# Fitting a nanobody to Arabidopsis FAD synthetase 1

The surface this nanobody covers is made mostly of loops, with arginines set around a hydrophobic patch. It belongs to chloroplastic FAD synthetase 1 (RIBF1) of Arabidopsis thaliana.

Target sequence: AEGLSPVAGGIVALGKFDALHIGHRELAIQAARIGTPYLLSFVGLAEVLGWKPRAPIVAKCDRKRVLSSWASYCGNIAPVEFEIEFASVRHLNPQQFVEKLSRELRVCGVVAGENYRFGYRASGDASELVRLCKDFGISAYIINSVMDKNQVSVNTEEEDSKSKERGQVSSTRVRHALAAGDVRYVTELLGRPHRVISRTRTQDLTSKRGRISLQTSSLLNLPPGNGVYKACSLIVGDKHPISCKVIVDTSNLYIETEEERFHNSDESQEFQLLGIEFG

Starting nanobody: ELQLVESGGGLVQAGGSLTVSCAASGFTFSDYAMGWSRQAPGKERELVAAITYGGSTYYADTVKGRFTISRDNAKNTLYLQMNSLKPEDTAMYYCAAKPSYWGFDLSDDFDYWGQGTQVTVSG

Folding the sequences together gives this model.
């Protein structure tokens, strides 16, 4: 068919995919069970809403690596992100949005969480999404929320103390766990170690007395809170990860390793991307 | 400057009721979904309820049927009516906001937080 969109014939997961946490991964897994999986993301929200952008949980340049790692869960098909300018859809009511999915984007189906809201002033919910998709010939699948396993309360004799206290996996929980320096818990919420990306001057990659020093202002995404992290990995280009200790303070991030050969020998580039995995 | 100020917390007997409120200022209230989270000592923060500008709601299973979230868009005020309170509802309760017209999970990713108001349920 002429005028095919990049997502034509695909199954799009709908949501706000800021953290790419295990709840977001579940949407992609379910989309992949049905067809070719996409994540449909909106860009430009901060500009339209007058919102000051906050540091992302996943660096933009690192999102493709994360999505590629989901291929093993998705029948060996890594989901692909498709971006829509929020300004182009902000006025649409729920029916107009589903019409856009069907007639302009030509998607075959959608996957959304049970708490999904869409359309102008969030006037559409998951039930309306299903109804409208049926009207426009699109399959729609509503997926239950992924629950956080780590919130099991201490069992007591009282009946009410046995009630489930776990909440949903959420980007808010990821941000709070990072701020607390609880990188093990962050790994559980994300389903992967947290990777911080730094845009680093090539001259700073040379270890001096076993230490690389970076400014926190060079980081492209949210680091964990101030502290000492002993079980980290340093990733320089396509080389094997190098075991390291990382010290985070307010202004600096220090990487300590015994390995001297980790520095990049390509001196023609002024800057390089450095990955730091916590935990 | 965006501000969320909670009030109405206090000590209440088990089985009792309490309403907490949140005064919002410094932003266009109609552009935000609002919510209440709570954090008990030694536990992670839990979103207990959320509400869109138009009144669509989310409730955590632990509070469904006992808590009611509402908003007064004319007064830029968010409320949480808590009935049938249990000792495990004891927590610091935080007002929360996220700037979102649509395309989002109502239960996820709140950006702004107040300082909290303490609710203590005894008995």
């Amino acid at each position: 068919a002429e005028g095919l969109s990049p997502v034509a014939g695909g199954i799009v997961a709908l949501g706000k995919f800021d953290a790419l946490h295990i709840g977001h991964r579940e949407l992609a897994i379910q989309a992949a069970r049905i067809g070719t999986p996409y994540l449909l993301s909106f860009v430009g929200l901060a500009e339209v809403l007058g919102w000051k952008p906050r540091a992302p949980i996943v660096a933009k340049c690192d999102r493709k690596r994360v999505l590629s790692s989901w291929a093993s869960y998705c029948g060996n098909i890594a989901p692909v992100e498709f971006e829509i300018e929020f300004a182009s859809v902000r006025h649409l009511n729920p029916q107009q949005f589903v019409e856009k999915l069907s007639r302009e984007l030509r998607v075959c189906g959608v996957v959304a969480g049970e708490n999904y809201r869409f359309g102008y002033r969030a006037s559409g919910d998951a039930s309306e999404l299903v109804r409208l998709c049926k009207d426009f010939g699109i399959s729609a699948y509503i997926i239950n929320s992924v629950m956080d396993k780590n919130q099991v309360s201490v069992n007591t004799e009282e009946e009410d103390s046995k009630s489930k206290e776990r909440g949903q996996v959420s980007s808010t929980r990821v941000r709070h766990a990072l701020a607390a320096g609880d990188v093990r818990y962050v790994t559980e919420l994300l389903g992967r170690p947290h990777r911080v990306i730094s845009r680093t001057r090539t001259q700073d990659l040379t270890s001096k007395r076993g230490r690389i020093s970076l400014q926190t202002s060079s980081l492209l995404n949210l680091p964990p809170g101030n502290g000492v992290y002993k079980a980290c990995s340093l990733i320089v280009g396509d080389k094997h990860p190098i075991s390291c200790k990382v010290i985070v303070d307010t202004s600096n991030l220090y990487i300590e390793t015994e390995e001297e050969r980790f520095h990049n020998s390509d001196e023609s580039q002024e800057f390089q991307l450095l990955g730091i995995e916590f935990g | 400057e965006l501000q969320l100020v909670e009030s109405g917390g206090g000590l209440v007997q088990a089985g009792g009721s309490l309403t907490v409120s949140c005064a919002a200022s410094g932003f266009t209230f109609s552009d935000y979904a609002m919510g209440w989270s709570r954090q008990a000592p030694g536990k992670e923060r839990e979103l207990v309820a959320a509400i869109t500008y138009g009144g669509s709601t989310y409730y955590a299973d632990t509070v469904k049927g006992r808590f009611t979230i509402s908003r007064d868009n004319a007064k830029n005020t968010l409320y949480l009516q808590m009935n049938s309170l249990k000792p495990e509802d004891t927590a610091m309760y935080y007002c929360a906001a996220k700037p979102s017209y649509w395309g989002f999970d109502l239960s996820d990713d709140f950006d702004y937080w107040g300082q909290g108001t303490q609710v203590t349920v005894s008995g």

Numbering is sequential along each chain and follows no antibody scheme. Initially, binder W102 sits in the hydrophobic patch, while the CDR3 backbone after it pairs with target N115 and R117. Each variant is built on the best design so far, the incumbent. All structures and binding changes here are computed, with nothing measured at the bench.

## D31Y+A50T+Y53S

Is D31Y+A50T+Y53S expected to hurt binding? Yes, predicted binding suffers greatly. Of these binder positions, only Y53 in CDR2 starts with a steady contact, against target R121. The variant cannot be placed reliably on the target, so contacts cannot single out a culprit. The starting design stays.

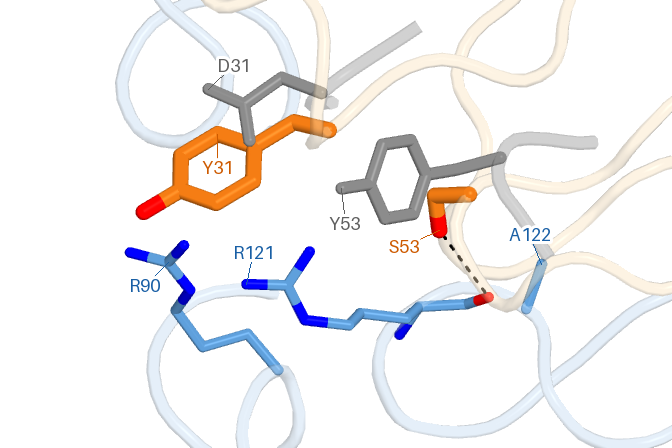
Y53S and D31Y near target R90, R121 and A122, with old side chains gray, new ones orange and target residues blue. The close-ups each come from a single predicted structure, whose polar contacts are dashed; a bond that most other predictions lack is treated as absent in the text.

## D111W

Does D111W improve predicted recognition of the target? No, recognition is essentially unaffected. This CDR3 position still rests against target R54 but gives up its salt bridge, suggesting that the charge pair is dispensable or that the ring compensates. D111 stays.

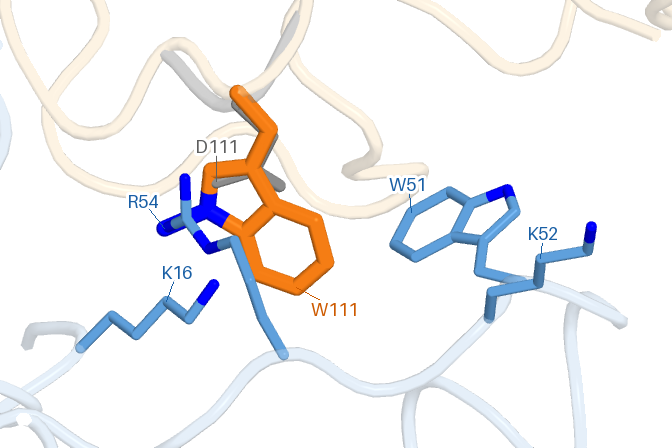
D111W beside target K16, W51, K52 and R54.

## Y53S+S100T

True or false: Y53S+S100T is predicted to bind less tightly than the incumbent. True, slightly. Binder S53 and its neighbours gain hydrogen bonds to the backbone of target R121, and binder T100 reaches the same residue, while framework R45 leaves target H176. Extra hydrogen bonds evidently guarantee no gain, and neither mutation is kept.

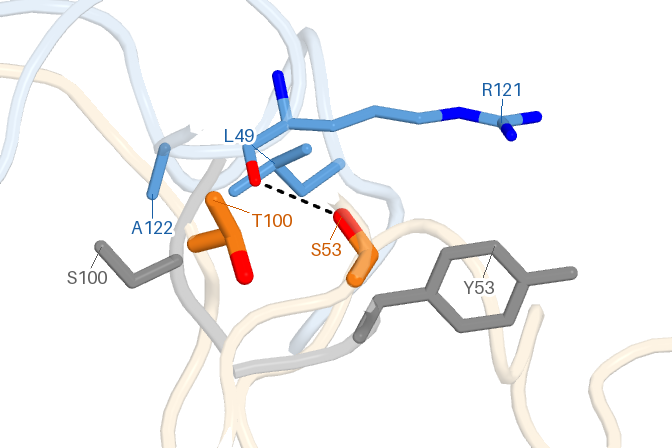
S100T and Y53S near target L49, R121 and A122.

## S30E+D31Y+D108E

How does S30E+D31Y+D108E stack up against the incumbent on modelled binding? Far ahead of it. In CDR1, S30 only grazes target R121, whereas E30 forms a salt bridge with it. Y31 replaces an unengaged aspartate, lying against target L49 and W51 and bonding to W51 through its backbone.

In CDR3, E108 still touches target S170 but loses the hydrogen bonds to target H21 and S171. The new charge pair and aromatic packing plausibly drive the gain, though no mutation is tested alone. All three carry forward.

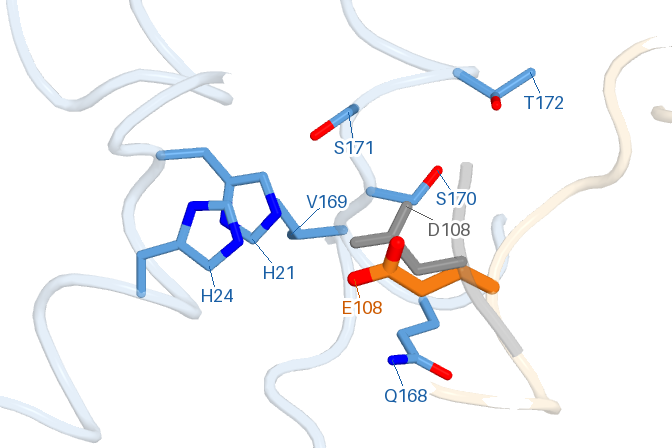
D108E among target H21, Q168, S170 and S171.

## E30D+S107T

Would E30D+S107T harm predicted binding? Yes, it weakens. Binder D30 keeps the bridge to target R121, but T107 loses serine's hydrogen bond to target N115. Binder Y31 and Y101 also lose packing against target W51. Either the shorter acid or the added methyl could be shifting the loops, and both are dropped.

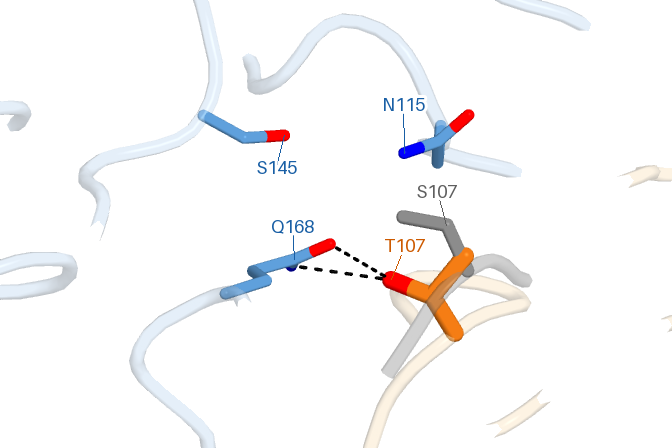
S107T beside target N115, S145 and Q168.

## T62S

Does T62S confer better recognition in the model? No, it makes little difference. Neither residue at this framework position holds a lasting contact with the target, so the incumbent stands.

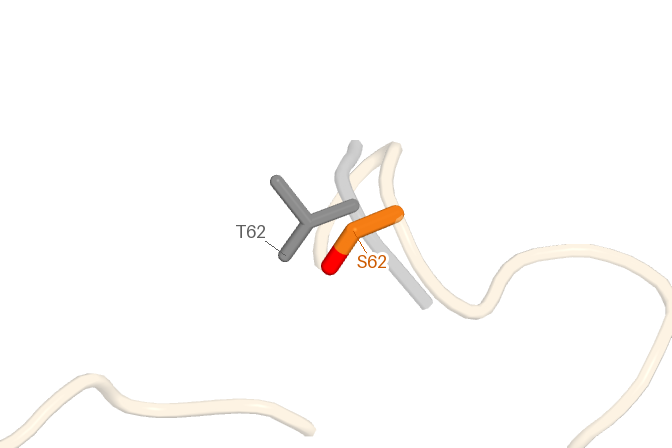
T62S, with no target residue near enough to draw.

## E30S+Y31D+Y53S

True or false: E30S+Y31D+Y53S loosens computed binding relative to the incumbent. True, by a wide margin. Reverting CDR1 removes the salt bridge to target R121 and the tyrosine's packing against target L49 and W51. Binder S53 adds a hydrogen bond to the R121 backbone. The result supports the value of E30 and Y31, which stay, although Y53S may share the blame.

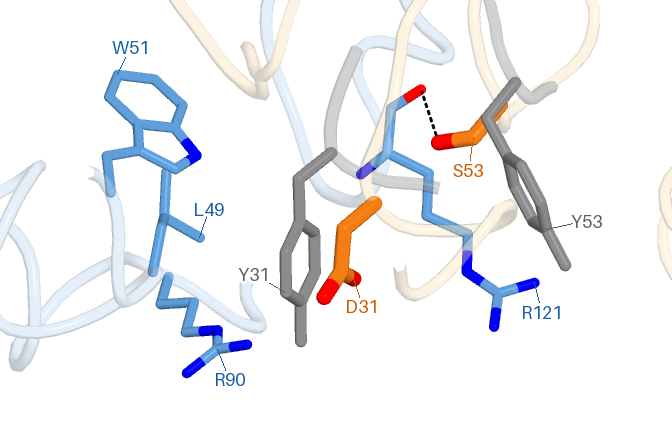
Y31D and Y53S near target L49, W51, R90 and R121.

## L106I+E108Q

Where does L106I+E108Q stand against the incumbent on predicted binding? Slightly ahead. Binder I106 retains the backbone bond to target N115 and now nestles against N115 as well as R117. Binder Q108 touches target Q168 in addition to S170. A snugger fit may explain the small gain, and both mutations are adopted.

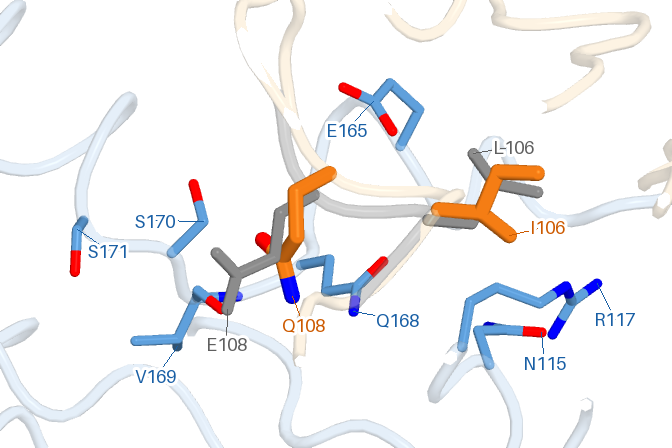
L106I and E108Q beside target N115, R117, Q168 and S170.

## Q108E

Does restoring the charge with Q108E hurt predicted binding? No, it is essentially neutral. The side chain loses target Q168 and keeps S170. Charge here seems to matter little, hinting that I106 contributes to the preceding small gain. Q108 remains.

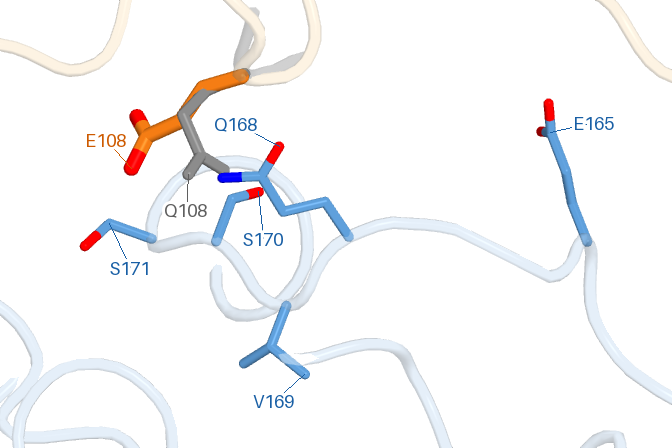
Q108E near target E165, Q168 and S170.

## P99Q

Is P99Q expected to improve recognition? No, recognition stays about the same. Both proline and glutamine lean on target W51, so this CDR3 contact apparently does not require proline's rigid ring. The incumbent keeps P99.

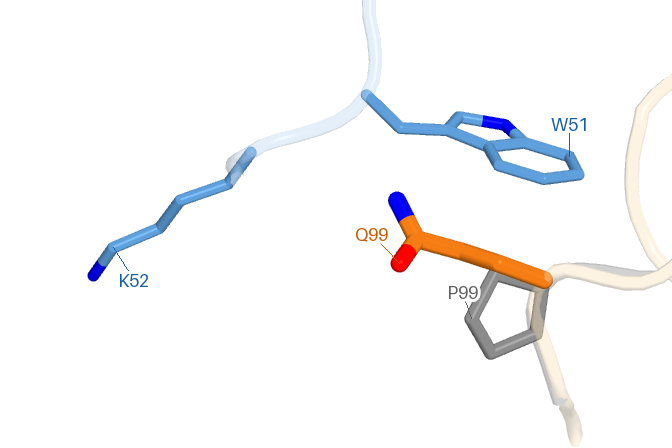
P99Q beside target W51 and K52.

## Y53S+Y58W

True or false: Y53S+Y58W binds less tightly than the incumbent in the model. False; it is predicted to bind more tightly. Binder S53 adds side-chain and backbone hydrogen bonds to target R121, where tyrosine offers only packing. Binder W58 trades packing for a hydrogen bond with target N115.

These polar contacts may suit the target's loops. However, Y53S also appears in losing variants, so any benefit from it seems to depend on context. The pair joins the incumbent.

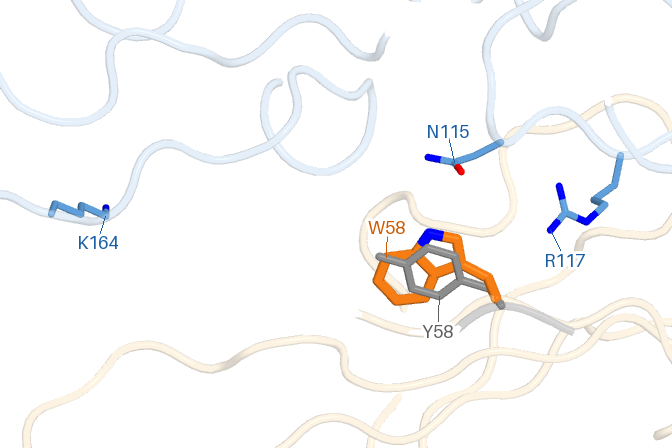
Y58W near target N115, R117 and K164.

## W102S

Will W102S cost any predicted binding? No, it is close to neutral. Binder W102 lies among target F42, F86, V89, L92 and F97, whereas serine simply hydrogen-bonds to the backbone of target G119. The contacts do not explain why losing so much hydrophobic packing is tolerated. W102 is retained.

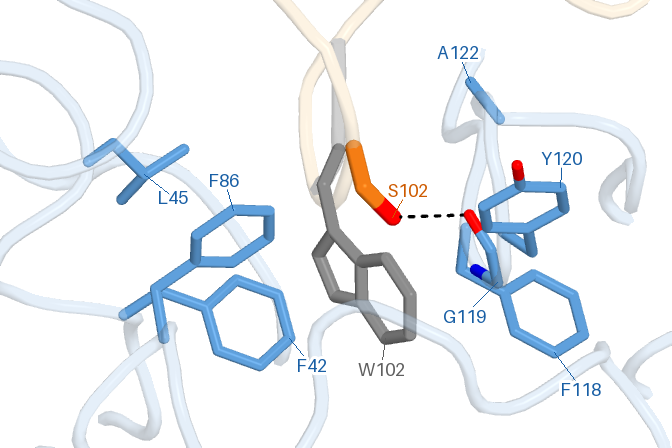
W102S among target F42, F86, G119 and Y120.

## T57M+F104K+Q108Y

Does T57M+F104K+Q108Y sharpen modelled recognition? No, recognition worsens greatly. In the incumbent, binder T57 and F104 bond through their backbones to target R117, F104 touches target A122, and binder Q108 meets target S170. The variant has no trustworthy bound arrangement. A lysine near target R117 might be repelled, but the other mutations could equally be responsible. None is kept.

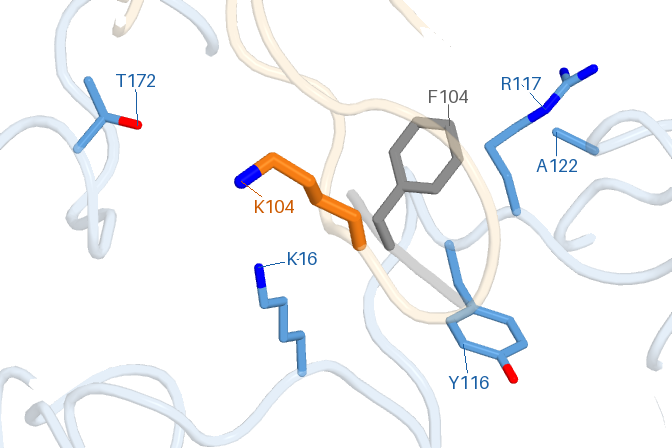
F104K near target K16, Y116, R117 and A122.

## E30D+W58Y+T62S

How does E30D+W58Y+T62S compare with the incumbent on computed binding? Roughly level. Binder D30 preserves the salt bridge to target R121, Y58 returns to resting against target N115, and S62 remains unengaged. Barring offsetting effects, neither the longer acid nor the tryptophan is essential here. The incumbent is unchanged.

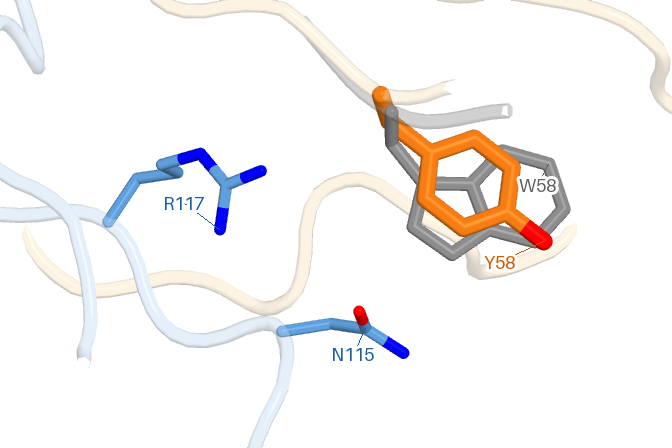
W58Y beside target N115 and R117.

## What the predictions favor

The best design overall carries S30E+D31Y+Y53S+Y58W+L106I+D108Q. Its predicted binding is far better than the starting nanobody's, and its interface is modelled with confidence.

Final sequence: ELQLVESGGGLVQAGGSLTVSCAASGFTFEYYAMGWSRQAPGKERELVAAITSGGSTWYADTVKGRFTISRDNAKNTLYLQMNSLKPEDTAMYYCAAKPSYWGFDISQDFDYWGQGTQVTVSG

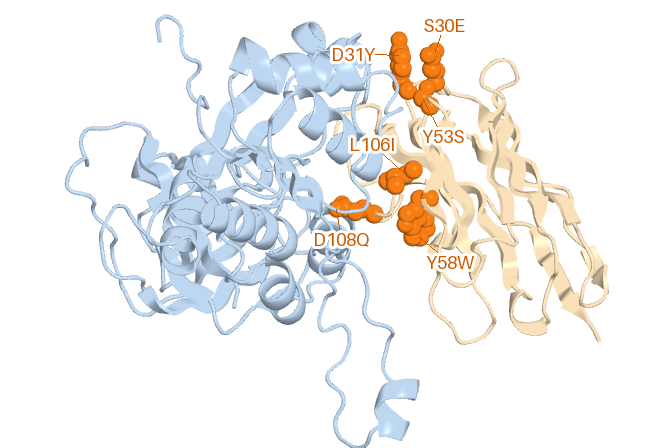
The final complex, with the target pale blue, the binder pale orange and side chains that differ from the start as orange spheres.

The predictions most clearly favor an acid at binder position 30, facing target R121, together with a tyrosine at 31, against target L49 and W51. In CDR2 they favor S53 and W58 as a pair, hydrogen-bonding to target R121 and N115, though tyrosine also appears workable at 58.

CDR3 supplies the core contacts, pairing the backbone of binder positions 103, 104 and 106 with target R117 and N115. Isoleucine suits 106, serine is the safer choice at 107, and either glutamine or glutamate serves at 108. Binder positions 99, 102 and 111 each tolerate the one substitution tried, so even extensive contact need not mean a residue is required.

Avoid stripping CDR1 of its acid and aromatic ring together. The predictions also strongly disfavor D31Y+A50T+Y53S and T57M+F104K+Q108Y, without showing which mutation in either set does the damage.